# Mutational analysis of a nanobody designed against an Imm70 family immunity protein

The target was an Imm70 family immunity protein from Campylobacterales.

Target sequence: MNNVGFKVDIIWSEFGYSETLYSWFSTICYRLENSKWGSRFPVVMNNFYYDEKNGVKFEDLEKFKNELKTIKDEFSNLPIKDAIWSFEENIYNVPNNKPNLNYNADNLSNFYVNTGMNTIYKIFEKVFERMLFFKANCIIVEEKALLK

Starting nanobody, numbered sequentially along the chain: EVQLLESGGGEVQPGGSLRLSCAASGFNVEKAFVSWYRQAPGKQREWVSTINIQDKISYAESVKGRFTISRDNAKNTLYLQMSSLRAEDTAVYYCAKIHPFGGAYSESDDENAYWGQGTLVTVKP

Folding the sequences together gives this model.
């Protein structure tokens, strides 16, 4: 079980369980992109998965914000039962008792949360501020890698 | 259950060629972040090549131009075509499925991948 978060310059914002974060990306692909990864939200979907040195570039901040706003808005219209666990493993439901999920959420926009029960979108609000302040990229970094 | 099974290793003369295969189950290779690694005797495992869901391909500098990664989605199989082989290419070759976000910041982290058992490639002196 890997604990992951979003790093901008020297500041790391914890999300939590890496497989739960992947479920958020998988659910975007499956429900909002008709199973065509990155077809609607290329900045969100294509920059975190491949190389942590690349991440979402500062130059793409406005596209990043716009994609996330659309994702949040469309997820607010979907029930939490529409979440899937893993696009790559074809697990089209979410198992019980997984970390970083609010099983009492009204819809998908409130389903994915950090350990403090803040939604992933509240984390991104802080990420956006830090990307602007530092003029820096946003990468996903495992907590273990911070200690090295 | 995720499983990976490498095959195609063997002995070859310098300058020769081999094609390694990795049969996968429990996931779709076309949807995943899959890689080849190798480990020479007495050395740490090193990254060789990666292909992702967008068909973006990367190679280690030491193999660039000589090795080609590919996959056959219908057979759910990953390949490594090796040519112009050298003695320093002698190693056990592993295919790996990288855990989401685990491999994005670590090319050699064992905890961030599912591994096959490997296939031995020996390039004769």

All structures and effects on binding described here came from computation, and none was measured experimentally.

## 1. Y105S

The CDR3 mutation Y105S was predicted to be neutral. Neither Tyr105 nor the smaller serine made a lasting contact with the target, which probably made the ring dispensable. The starting design remained the current lead.

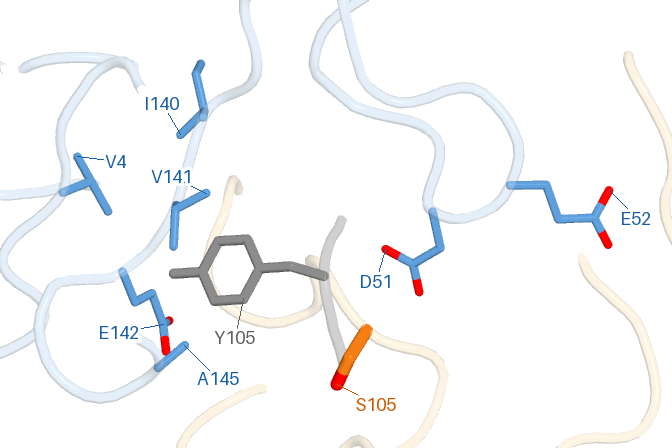
Y105S near target Asp51, Glu52 and Glu142, with the old side chain in gray, the new one in orange and target residues in blue. In every panel, a dashed line is a polar contact in that particular model; the text follows the consensus of the predictions, so the two can differ.

## 2. H99K

H99K, in CDR3, was predicted to be beneficial, and the variant became the current lead. Neither histidine nor lysine engaged the target steadily, but target Tyr50 gained a backbone hydrogen bond with binder Lys31 and packing from binder Ile53. The benefit may therefore have been indirect, perhaps through the seating of the loops.

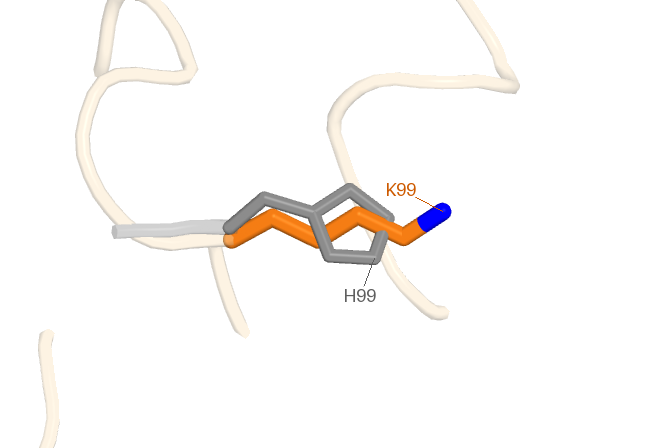
H99K, with no target residue near enough to be drawn.

## 3. F27D+I53F

F27D+I53F was predicted to be strongly deleterious and was discarded. In the current lead, CDR1 Phe27 lay against target Glu89, and CDR2 Ile53 fitted among target Trp37, Tyr50 and Phe87. The variant could not be placed reliably on the target. Aspartate may have been repelled by the glutamate, or phenylalanine may have crowded the aromatic cluster, but the two effects were not separated.

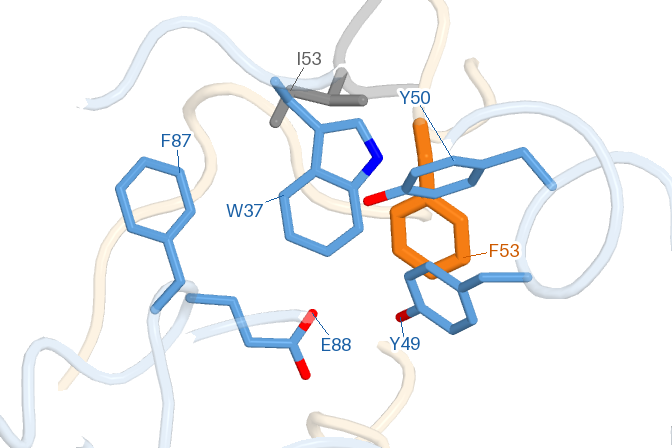
I53F laid onto the earlier design's pose, with target Trp37, Tyr50 and Phe87.

## 4. Q54S+F101P

By the model, Q54S+F101P was far less likely to bind, and the current lead was kept. CDR3 Phe101 had contacted target Ser18, Leu21, Tyr22, Phe25, Tyr49 and Ile140, a largely hydrophobic patch. Proline lost Ser18, Leu21 and Ile140 while reaching target Trp37. In CDR2, Ser54 hydrogen-bonded to the backbone of that tryptophan, whereas Gln54 had bonded to target Asn46. The nanobody shifted, and its Phe27 and Asn28 lost their contacts with the target's Glu88–Asn90 loop. Poorer coverage of the patch was a plausible cause, although neither mutation was isolated.

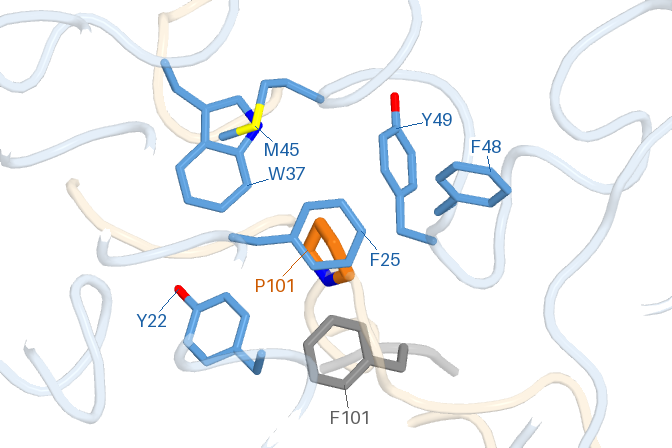
F101P with the old binder laid onto the new pose, beside target Tyr22, Phe25, Trp37 and Tyr49.

## 5. G102A

G102A left the nanobody about as likely to bind, by the model, and was not adopted. Glycine and alanine at this CDR3 position both only grazed target Glu142. A hydrogen bond from binder Asn112 to target Asn2 disappeared without evident cost.

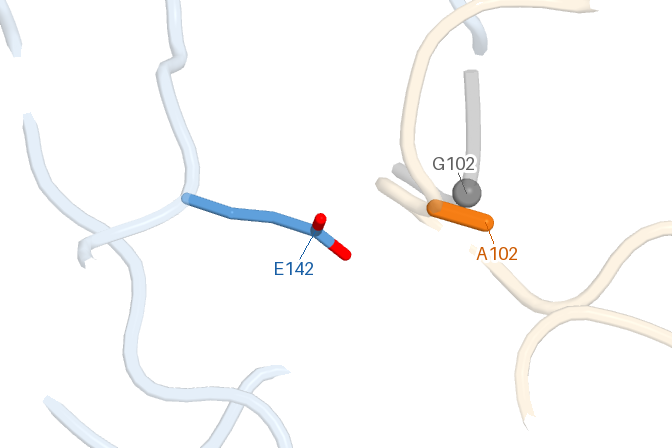
G102A beside target Glu142.

## 6. F33Y+F101M

The pair F33Y+F101M was predicted to be deleterious and was set aside. In CDR1, Tyr33 preserved the packing of Phe33 against target Tyr50 and added Asp51. Binder Met101 kept target Tyr49 and Ile140 and gained Phe48, but lost the helical residues Ser18, Leu21, Tyr22 and Phe25. The pose moved, separating binder Phe27 from target Glu89. Flexible methionine may have been an incomplete substitute for a flat ring, though Tyr33 could also have contributed.

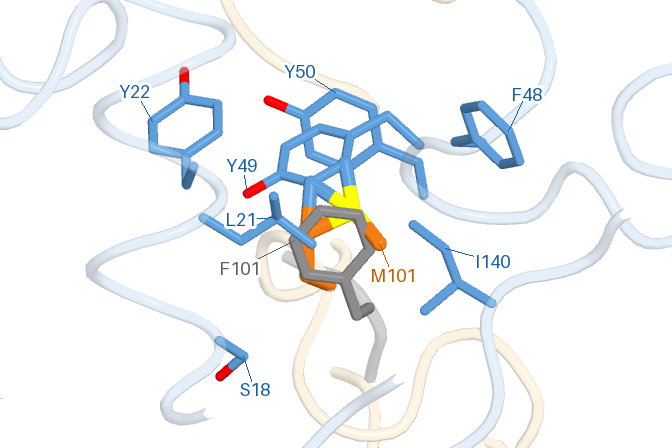
F101M with target Leu21, Tyr22, Phe48, Tyr49 and Ile140.

## 7. N52I+A104G

N52I+A104G was less likely to bind, by the model, and was not retained. CDR2 residue 52 rested against target Tyr50 as either asparagine or isoleucine, while CDR3 Gly104 lost the alanine's marginal contact with target Glu52. The backbone hydrogen bond between binder Lys31 and target Tyr50 also lapsed. These small changes did not clearly explain the result.

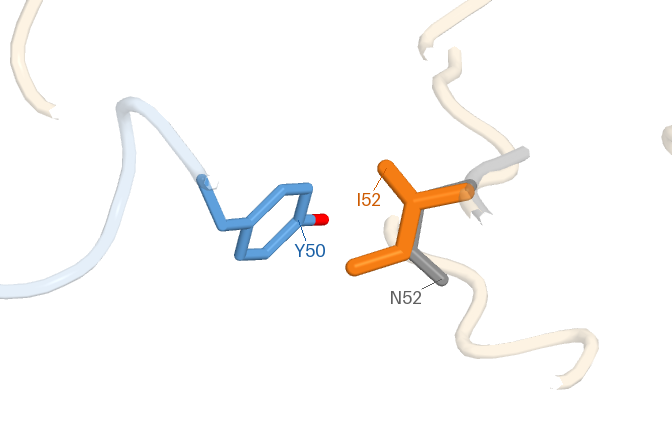
N52I beside target Tyr50.

## 8. F101S

On its own, F101S was predicted to be strongly deleterious, leaving the current lead in place. Binder Phe101 had bridged the target's helical Leu21, Tyr22 and Phe25 and its strand residue Ile140. With serine, no dependable binding mode emerged, presumably because a small polar side chain could not cover this nonpolar surface.

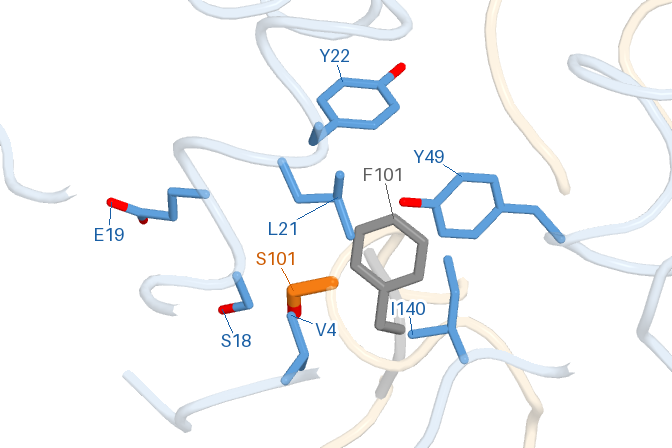
F101S with target Ser18, Leu21, Tyr22, Tyr49 and Ile140.

## 9. F101N

F101N made the nanobody far less likely to bind, by the model, and was dropped. The hydrophobic packing of binder Phe101 again gave way to an uncertain pose. Asparagine is larger than serine but still polar, so the result reinforced the inference that this site favored a large nonpolar group.

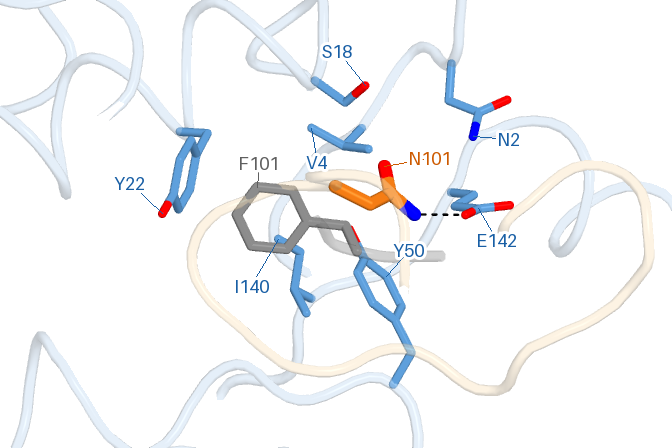
F101N with target Val4, Ser18, Tyr22 and Ile140.

## 10. F33S+P100I

F33S+P100I was predicted to be highly deleterious and was rejected. CDR1 Ser33 lost the packing that Phe33 had made with target Tyr50. CDR3 Pro100 had touched target Tyr22 and Tyr49, whereas Ile100 touched Tyr22 and Tyr50. In the altered pose, binder Lys97 lost its salt bridge to target Glu89, although binder Glu107 gained one to target Lys148. Losing the aromatic ring, the rigidity of proline, or both could have been responsible.

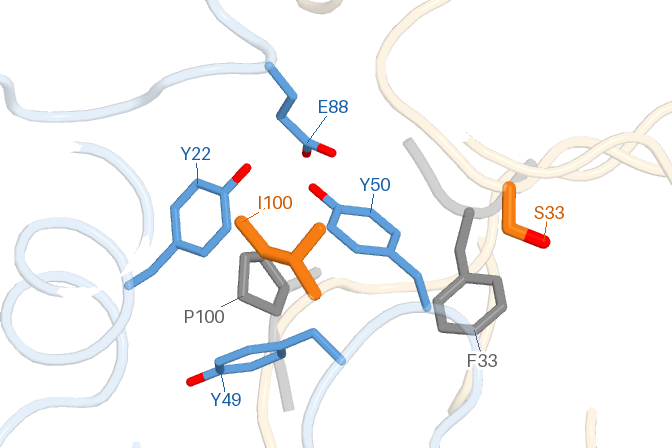
F33S+P100I with target Tyr22, Tyr49, Tyr50 and Glu88.

## 11. K97D+F101R

The CDR3 variant K97D+F101R was much less likely to bind, by the model, and was not carried forward. Binder Lys97 had formed salt bridges with target Glu88 and Glu89, while binder Phe101 had occupied the hydrophobic patch. The variant had no well-defined placement. Either mutation could account for this, since one reversed a complementary charge and the other offered a charge to a nonpolar surface.

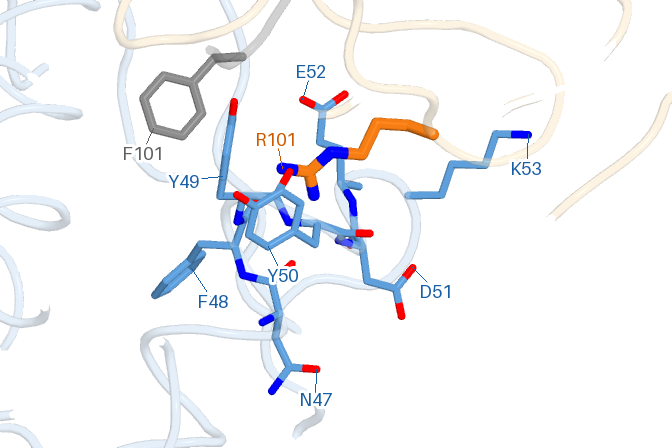
F101R laid onto the earlier design's pose, with target Phe48, Tyr49, Tyr50 and Asp51.

## 12. P100N

The single mutation P100N was predicted to be strongly deleterious, so the current lead stood. Binder Pro100 had nestled against target Tyr22 and Tyr49, and the asparagine variant could not be positioned with confidence. Proline packs well against aromatic rings and restricts the backbone, so it may have both supplied contact and oriented the neighboring Phe101.

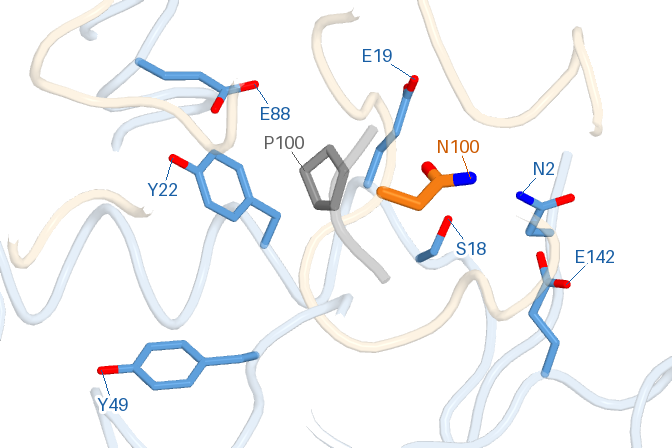
P100N with target Ser18, Tyr22, Tyr49 and Glu88.

## 13. G26Y+E111G

G26Y+E111G was predicted to be deleterious, and neither mutation was kept. CDR1 residue 26 only brushed target Glu89, whether glycine or tyrosine. CDR3 Gly111 lost the glutamate's slight contact with target Lys144, and the salt bridge from binder Asp109 to that lysine also vanished. Binder Lys31 and Asn52 lost contacts with target Tyr50. A more flexible, less acidic CDR3 was one possible cause, but the tyrosine could not be excluded.

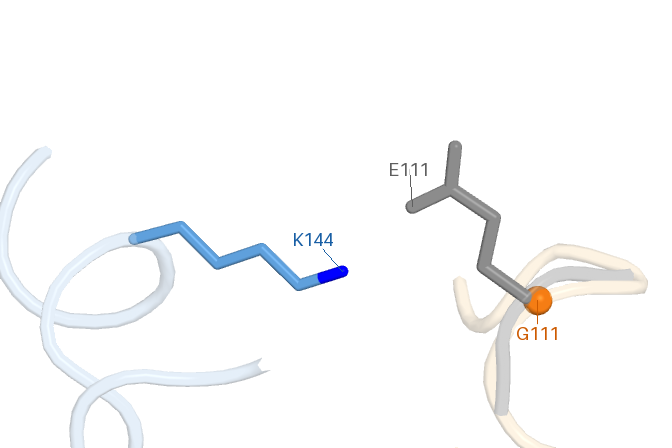
E111G beside target Lys144.

## 14. K31V

In CDR1, K31V was predicted to be neutral, and the current lead was unchanged. Valine retained the lysine's packing against target Phe87 and Glu88, but none of its hydrogen bonds with target Tyr50, Phe87, Asn90 and Tyr92. Those bonds apparently added little, as is common for polar groups that can bond to water instead.

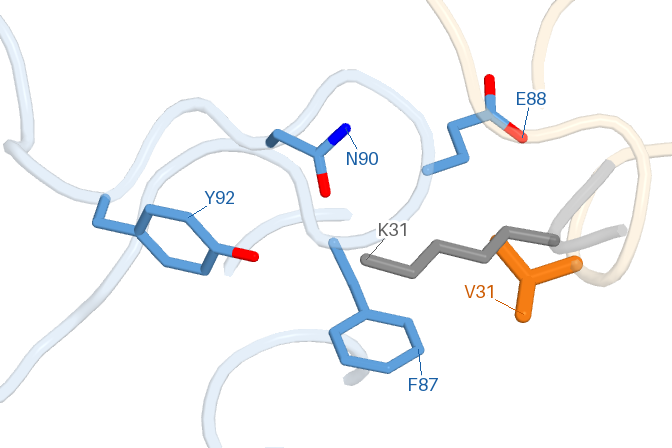
K31V with target Phe87, Glu88, Asn90 and Tyr92.

## 15. G26A+K97H

By the model, G26A+K97H was far less likely to bind, and it was discarded. Binder Ala26 lost the glycine's faint contact with target Glu89. Binder His97 offered only a hydrogen bond to target Glu88 in place of the lysine's salt bridges to Glu88 and Glu89. The nanobody settled differently, gaining contacts around target Phe48, Tyr50 and Asp51 while its Ala32 left target Glu88. Histidine is shorter than lysine and mostly uncharged, which made lost charge pairing the likelier explanation, although K97H was not tested alone.

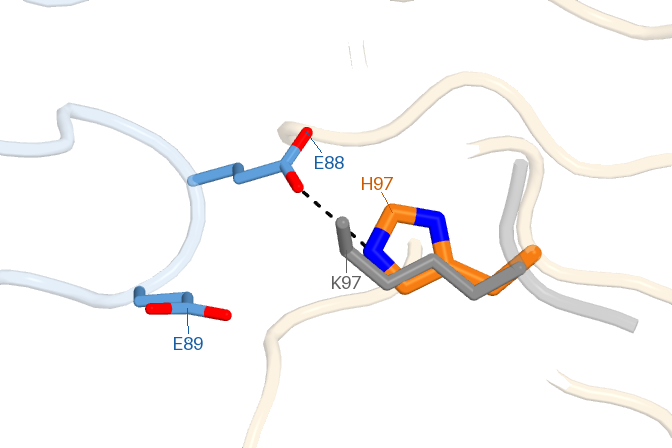
K97H with target Glu88 and Glu89.

## 16. Y105Q

Y105Q was predicted to be neutral and was not adopted. In the current lead, binder Tyr105 leaned on target Lys53, whereas glutamine lay against target Asp51. Binder Lys56 gained a salt bridge to target Glu52, while binder Lys31, Asn52 and Ile53 lost contacts with target Tyr50. The gains and losses may have offset one another.

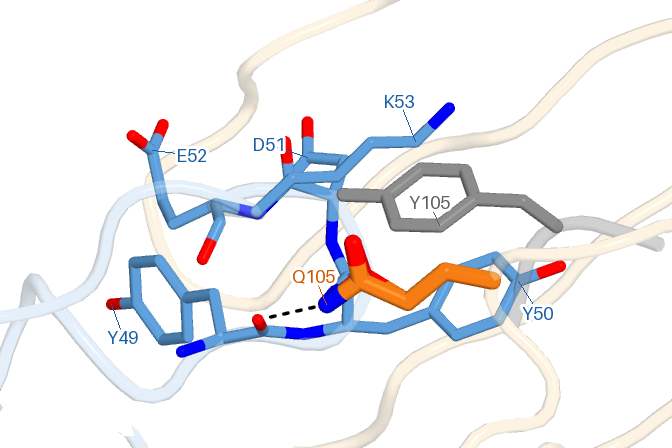
Y105Q with target Tyr50, Asp51, Glu52 and Lys53.

## 17. G102L+G103Y

G102L+G103Y was more likely to bind, by the model, and became the current lead, with H99K retained. In CDR3, Gly102 had only skimmed target Glu52 and Glu142, whereas Leu102 packed against target Asn2 and Glu142. Binder Tyr103 exchanged the glycine's backbone hydrogen bond with target Glu52 for packing against target Tyr50. Binder Phe101 lost contact with target Ser18, and binder Asp109 lost its salt bridge to target Lys144. The added side-chain packing probably outweighed these losses, but neither mutation could be credited individually.

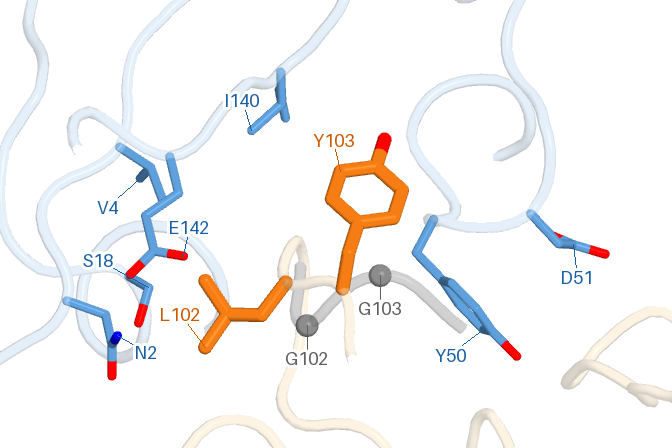
G102L+G103Y with target Asn2, Tyr50 and Glu142.

## 18. I53Q

The CDR2 mutation I53Q was predicted to be deleterious and was not kept. Binder Ile53 had lain against target Trp37 and Phe87. Glutamine kept Trp37 and gained packing and a hydrogen bond with target Tyr50, but lost Phe87, and binder Phe33 parted from target Tyr49. The new polar contact apparently did not repay the lost hydrophobic packing.

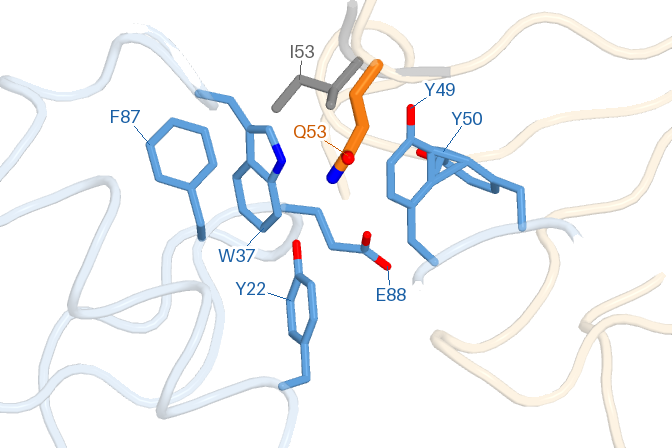
I53Q with target Trp37, Tyr49, Tyr50 and Phe87.

## Final design and target preferences

The best design was variant 17, which carried H99K+G102L+G103Y. By the model, it was more likely to bind than the starting nanobody, and its interface was predicted with moderate confidence.

Final sequence: EVQLLESGGGEVQPGGSLRLSCAASGFNVEKAFVSWYRQAPGKQREWVSTINIQDKISYAESVKGRFTISRDNAKNTLYLQMSSLRAEDTAVYYCAKIKPFLYAYSESDDENAYWGQGTLVTVKP

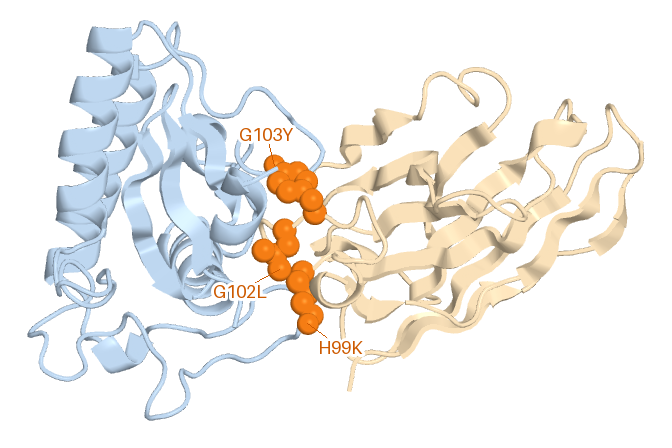
The final complex, with the target in pale blue, the binder in pale orange and the side chains introduced by H99K+G102L+G103Y as orange spheres.

The predictions favored a hydrophobic CDR3 anchor, with binder Phe101 against target Leu21, Tyr22, Phe25 and Ile140, and rigid binder Pro100 beside it. They also favored nonpolar Ile53 in CDR2, against target Trp37 and Phe87, and Lys99 in CDR3, despite its lack of steady contact.

Paired mutations gave less direct support for a long, positively charged side chain at binder position 97, facing target Glu88 and Glu89, and for binder Phe33 against target Tyr50. They likewise favored leucine and tyrosine together over glycines at binder positions 102 and 103. The binder tolerated valine at position 31 and serine or glutamine at 105.

The changes to avoid, according to the predictions, were polar replacements at binder positions 53, 100 and 101 and, probably, removal of the positive charge at 97.